# Side-chain replacements in a minibinder against fungal mitochondrial ATP synthase subunit delta

Target, fungal mitochondrial ATP synthase subunit delta: MNSLRIARAALRVRPAVARMAVQRRTYADAVPDKINLSLSLPHQSIYKSQDVVQVNIPAESGDMGVLANHVPSIEQLKPGVLEIIEESGSKQYFLSGGFAVVQPNSHLSINAVEGYPLEDFSVDAVKSQLAEAQKVASGSGSEREIAEAKIEIEVLESLQAVLK

Starting minibinder: QRSIFDRLLEAVLPPYSEEYRRYLGLLNRLFIALPMGRDLREVGTPEEVRELKRYMKENFENYEPYDRVLDRVLEELEQ

Computed backbone of the complex, before any changes:
Amino acid sequence: MNSLRIARAALRVRPAVARMAVQRRTYADAVPDKINLSLSLPHQSIYKSQDVVQVNIPAESGDMGVLANHVPSIEQLKPGVLEIIEESGSKQYFLSGGFAVVQPNSHLSINAVEGYPLEDFSVDAVKSQLAEAQKVASGSGSEREIAEAKIEIEVLESLQAVLK
Amino acid sequence: QRSIFDRLLEAVLPPYSEEYRRYLGLLNRLFIALPMGRDLREVGTPEEVRELKRYMKENFENYEPYDRVLDRVLEELEQ
């Protein structure tokens, strides 16, 4: 089996993946290329058990790429961009929050609260609503109204930062 | 208490009732506030969270994963 050598020195075609000379199953070469994505909102499913190449999630712990055979984990999501990389291209959704479960069998389940394609957002509307929320947060309303406005500001600032 | 996204979309808004938008707005705020360690009492009361849980169970096909998180929200609110 040494024709495979670690590393695949002959792996210049597959750059750099190979050097250490090992026989194994965990080499990316032998694993499924896809992760099975389920993406749901409370009221609908956007992806139902669909194979994709990679999913980049806006995890609270930091942005995180999930591919086939990713280590199992449970991640809380922050407001941010979910990117789904398919063979034909990529799609981007802005999520308000939720959680993601990476399962041992190359399945990824994402339960978002709200999520919309990034291109569906109006830059002008985001700017306007952010200004309104900032006014409420600095005003004299109830503690609850102020707290709600501060949460809205965090979402809108995250969204504004990713829109052009 | 509206959904955060109600006025931000250029696409056709989903045909949701004001009640739906109110509960979805509360769910959003709780899910954003909880991992950040914010005082959940500023976002909702235990009674409102129980109403949200009931509403979701009656109206949302995918309610169950969210319902488990809302149990943790209630535990924190009632401490």

All structures and binding outcomes described here were computed, and none was measured.

Round 1. When introduced into the starting binder, F5L improved predicted binding. In the binder's N-terminal loop, Phe5 had rested against target Phe94, Ser96, Glu114, Tyr116, Phe121 and Val155. Leu5 kept all but Val155, and backbone hydrogen bonds formed from binder residues 4 to 6 to target Glu114. A smaller hydrophobic side chain may have let the loop settle closer. This design became the incumbent.

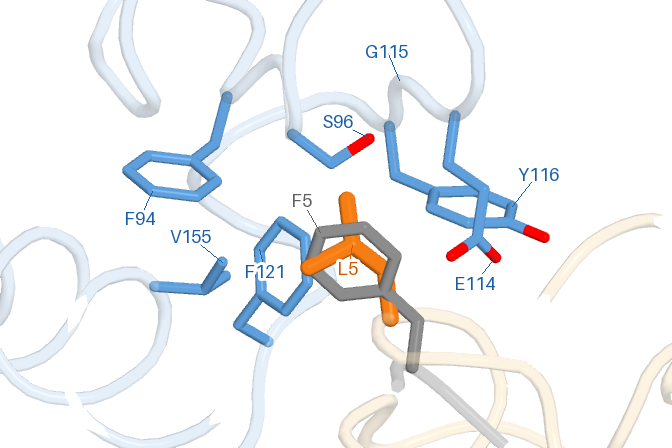
F5L near target Phe94, Glu114, Tyr116 and Phe121, with the old side chain gray, the new one orange and target residues blue. Each close-up shows one of several predicted models, with close polar atoms joined by dashes; some don't hold up in repeat predictions, and the text doesn't count them.

Round 2. R29Q appeared to have no effect on predicted binding. Arg29, in the binder's first helix, had formed a salt bridge with target Glu148. Gln29 hydrogen-bonded to that residue's backbone instead and still lay against target Glu148 and Ile151, suggesting that the charge was dispensable. Arg29 was retained.

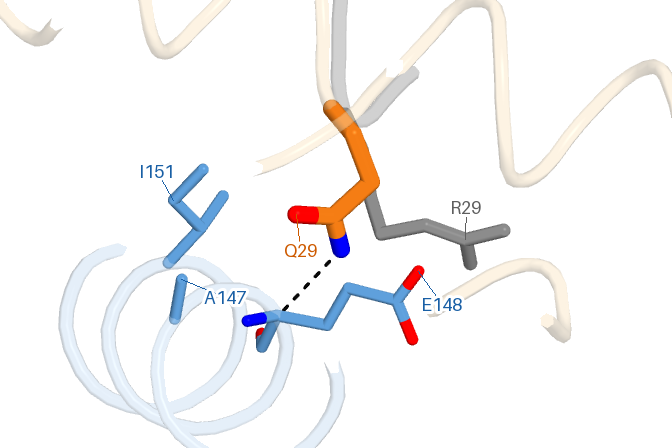
R29Q beside target Glu148 and Ile151.

Round 3. F60Y seemed to hurt binding in the prediction and was discarded. Either ring at this binder loop position contacted target Pro42 and His43. The added hydroxyl found no hydrogen-bond partner on the target, but the contacts did not clearly explain the decline.

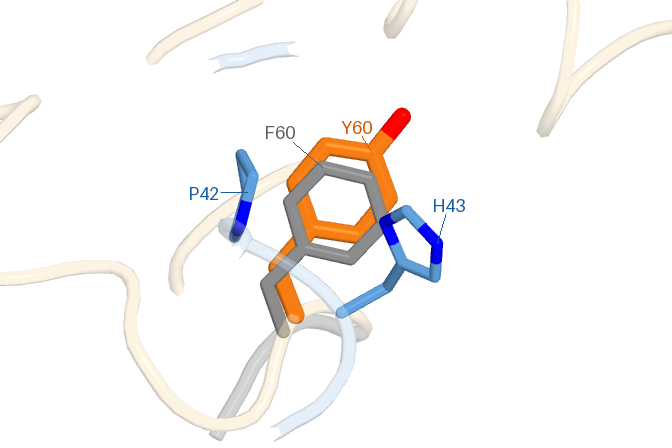
F60Y beside target Pro42 and His43.

Round 4. Once introduced, Y16V strengthened modelled binding and was carried forward. Tyr16, in the loop preceding the binder's first helix, had hydrogen-bonded to target His43, whereas Val16 made no persistent contact with the target. That bond was evidently expendable, although the source of the gain was unclear.

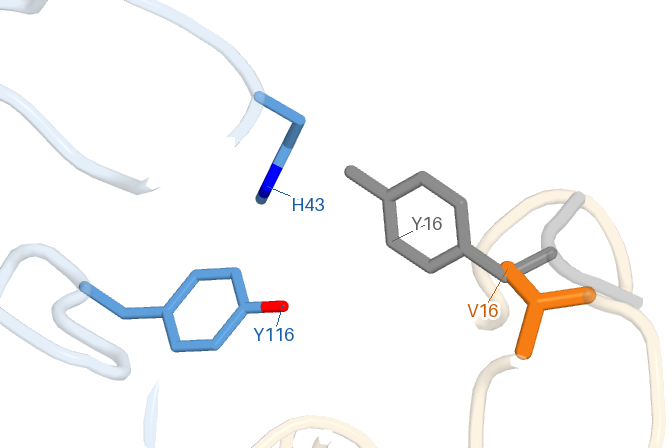
Y16V with target His43 and Tyr116.

Round 5. G44W appeared to impair predicted binding severely, and the incumbent stood. Binder Gly44, in the loop after the first helix, had only grazed target Arg144, and Trp44 merely brushed target Ile151. Binder Leu24 and Met56 lost contact with target Val113 and Pro42, respectively. The loop may have needed glycine's flexibility or lacked room for an indole ring.

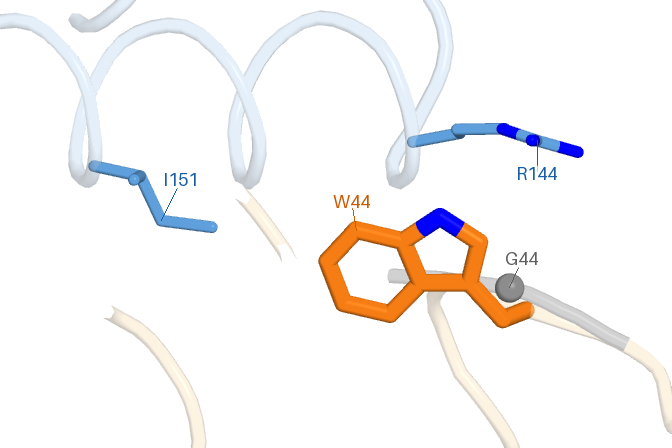
G44W with target Arg144 and Ile151.

Round 6. E75A seemed not to matter for computed binding and was not kept. Neither glutamate nor alanine at this site in the binder's third helix made lasting contact with the target, consistent with a position outside the interface.

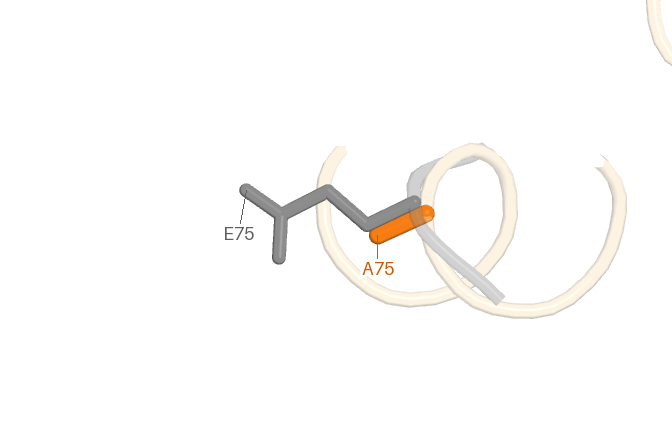
E75A, with no target residue near enough to be drawn.

Round 7. When placed in the incumbent, Y66L weakened predicted binding and was rejected. From the binder's third helix, Tyr66 had hydrogen-bonded to the backbone of target Ser40 and Ala112 and pressed against Leu41, Pro42, Asn111 and Ala112. Leu66 reached only target Pro42 and Phe99, and probably filled the site less well than an aromatic ring.

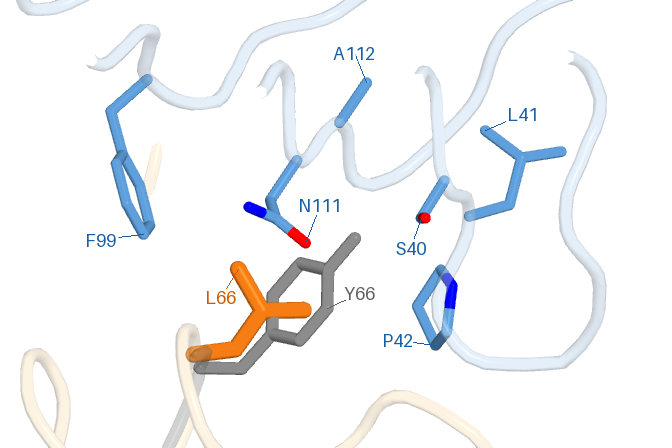
Y66L among target Ser40, Pro42, Phe99, Asn111 and Ala112.

Round 8. L5P appeared to impair modelled binding greatly. Binder Leu5 had occupied the patch around target Phe94, Tyr116 and Phe121 and made a backbone hydrogen bond to Glu114. Pro5 held none of these contacts, and the binder shifted on the target. Proline restricts the backbone and lacks an amide hydrogen, so it plausibly disrupted both packing and bonding. Leu5 was retained.

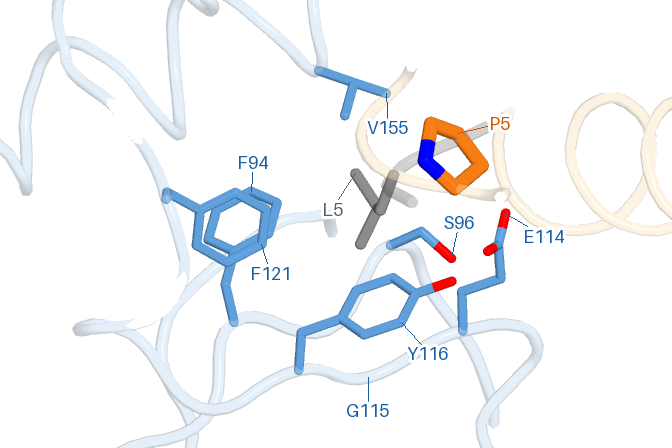
L5P near target Phe94, Glu114, Tyr116 and Phe121.

Round 9. E42K seemed to make no difference to predicted binding and was set aside. Glu42, in a binder loop, had lain just within reach of target Arg144 and Ala147. Lys42 contacted target Ala147 and formed a salt bridge with Glu143. Such peripheral ion pairs compete with water, which may explain the lack of benefit.

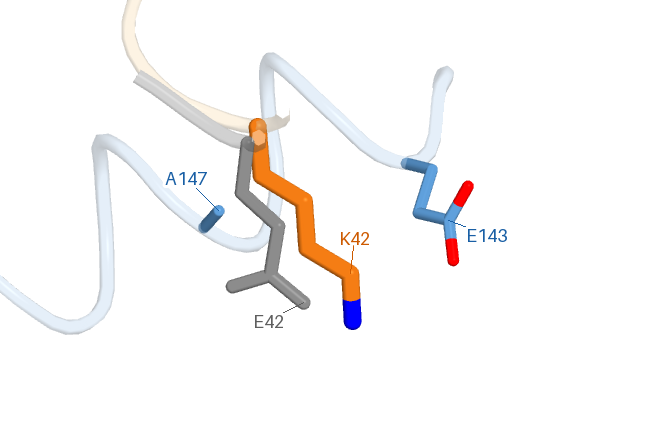
E42K beside target Glu143 and Ala147.

Round 10. When introduced together, S3T+Y66F improved predicted binding and gave a new incumbent. Near the binder's N-terminus, Ser3 had scarcely met target Glu114, whereas Thr3 hydrogen-bonded to it. Binder Phe66 gave up the tyrosine's hydrogen bonds and its contact with target Leu41, but kept Pro42, Asn111 and Ala112 and added Phe99 and Val113. With round 7, this suggested that the ring mattered more than its hydroxyl, although neither replacement could be credited individually.

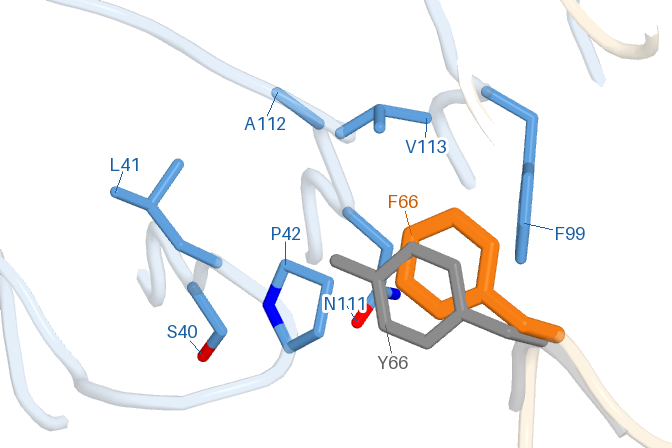
Y66F among target Pro42, Phe99, Asn111, Ala112 and Val113.

Round 11. A33E appeared to weaken computed binding sharply and was discarded. Ala33, in the binder's first helix, had lightly touched target Ile151, while Glu33 made no stable contact. The binder moved, and its Thr3 and Leu5 lost their hydrogen bonds to target Glu114. A larger, charged side chain may have been unwelcome beside Ile151, on a target helix already rich in glutamate.

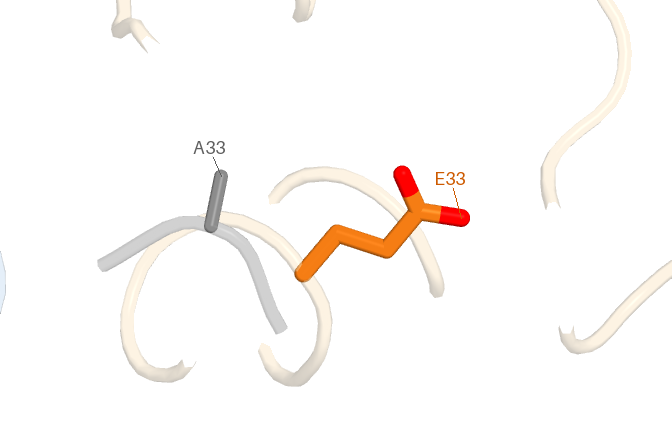
A33E, with the old binder overlaid on the new pose and no target residue close enough to show.

Round 12. L9F seemed to hurt predicted binding badly. Leu9, in the binder's N-terminal loop, had nestled against target Tyr116, Asp120 and Phe121, and Phe9 lost Asp120. Binder Thr3 and Leu5 also released target Glu114, and Leu5 left Phe94. The bulkier ring may have unseated the neighbouring stretch of loop. The incumbent was unchanged.

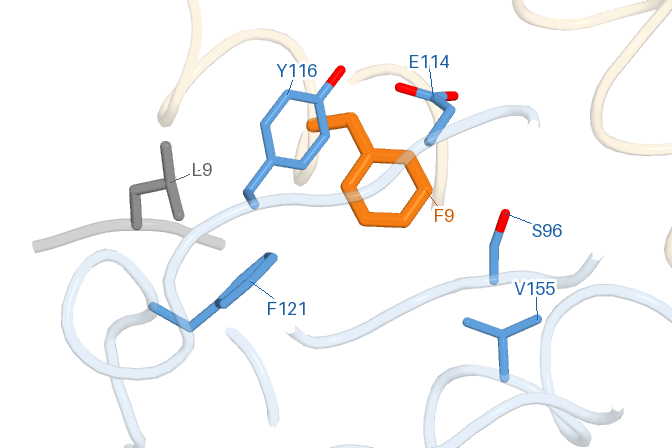
L9F near target Tyr116 and Phe121, with the old binder overlaid on the new pose.

Round 13. When added to the incumbent, I4T+F60H greatly impaired modelled binding. Binder Ile4 had skimmed target Glu114 and Val155, whereas Thr4 lay against Gln129. Binder His60 kept the phenylalanine's contact with target Pro42 but not His43. Binder Thr3 lost its bond to target Glu114, and Leu5 withdrew from Phe94 and Ser96. This round alone could not apportion the loss, and neither replacement was kept.

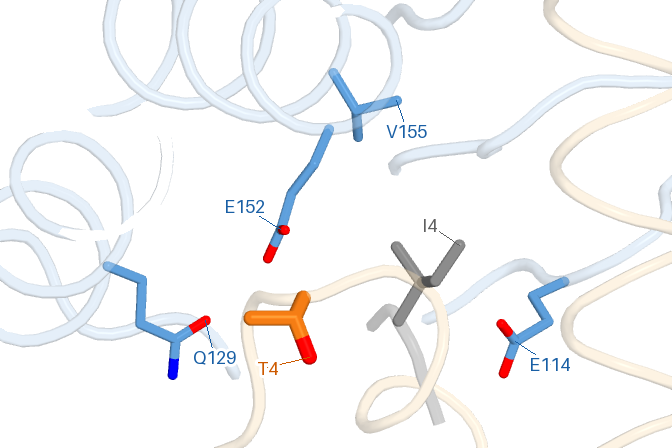
I4T with target Glu114, Gln129, Glu152 and Val155.

Round 14. L27N appeared to reduce predicted binding markedly and was rejected. Leu27, in the binder's first helix, had packed against target Val113, which Asn27 hardly reached. Binder Thr3 and Leu5 again lost target contacts. A short polar amide was probably a poor substitute for leucine against this nonpolar surface.

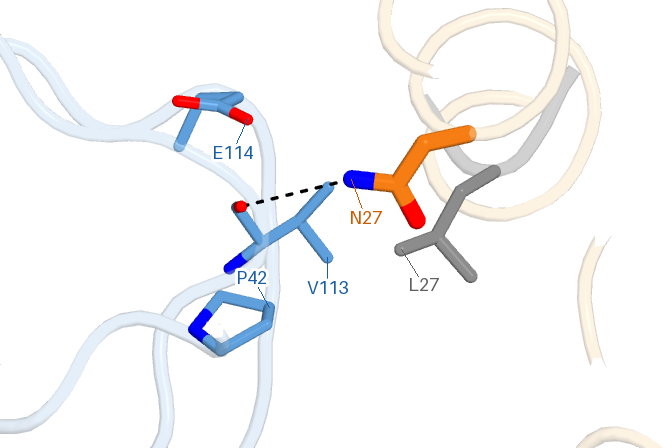
L27N with target Pro42, Val113 and Glu114.

Round 15. R38L seemed neutral for computed binding. Arg38, in the loop after the binder's first helix, had contacted target Ile151 and Lys150, despite sharing the lysine's positive charge. Leu38 touched only Ile151. Relief of repulsion may have offset the lost packing, and Arg38 stayed.

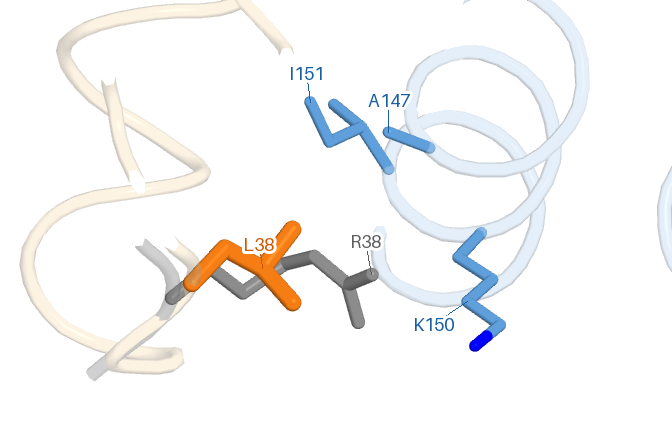
R38L beside target Lys150 and Ile151.

Round 16. When introduced alone, F60H had no evident effect on predicted binding and was not adopted. Binder His60 again kept target Pro42 and lost His43, while binder Met56 gained contact with Pro42. This tolerance implicated I4T, alone or in combination, in the decline of round 13, perhaps because a polar residue unsettled the N-terminal loop.

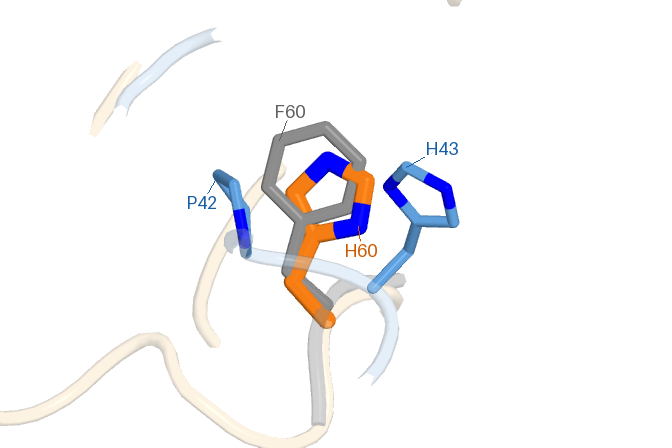
F60H beside target Pro42 and His43.

Round 17. M36W appeared to impair modelled binding and was discarded. Met36, late in the binder's first helix, had lain across target Ile151 and Glu154, but Trp36 kept only Ile151. Binder Ile32 and Arg38 lost contact with target Glu154 and Lys150, respectively. The rigid indole probably conformed to the target helix less well than flexible methionine.

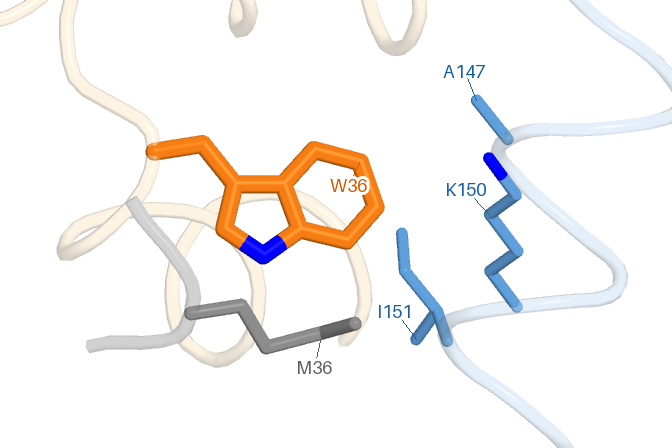
M36W near target Lys150 and Ile151, with the old binder overlaid on the new pose.

The best design was the incumbent from round 10, carrying S3T+F5L+Y16V+Y66F. It was predicted to bind far better than the starting design, with a confidently modelled interface.

Final sequence: QRTILDRLLEAVLPPVSEEYRRYLGLLNRLFIALPMGRDLREVGTPEEVRELKRYMKENFENYEPFDRVLDRVLEELEQ

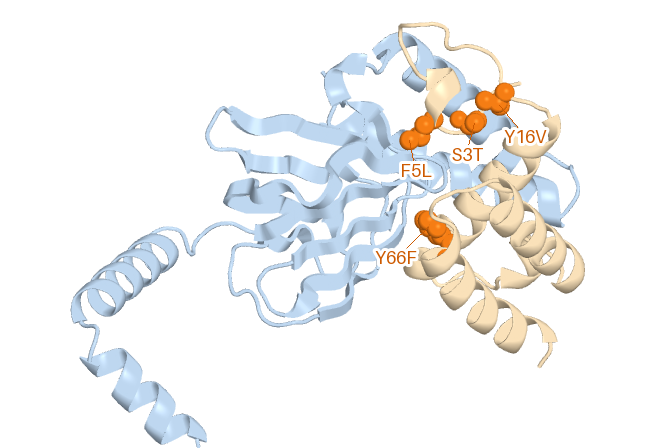
The final complex, with the target pale blue, the binder pale orange and side chains that differ from the start as orange spheres.

Overall, the predictions favored a closely seated N-terminal binder loop, with leucine at positions 5 and 9 against the surface around target Tyr116 and Phe121, hydrogen bonds from Thr3 and the Leu5 backbone to target Glu114, and probably a nonpolar residue at 4. In the binder's first helix, they favored hydrophobic Leu27 against target Val113, and small Ala33 and flexible Met36 beside target Ile151. Binder position 66 did best with an aromatic ring near target Pro42 and Asn111, while position 60 accepted phenylalanine or histidine, and valine surpassed tyrosine at 16. Binder Leu8, Asn28, Phe31, Ile32 and Asn62 also formed part of the interface but were not varied.

Charge changes at binder positions 29, 38, 42 and 75 made little predicted difference. The predictions disfavored proline at binder position 5, added bulk at 9, 36 and 44, asparagine at 27, glutamate at 33, tyrosine at 60 and leucine at 66.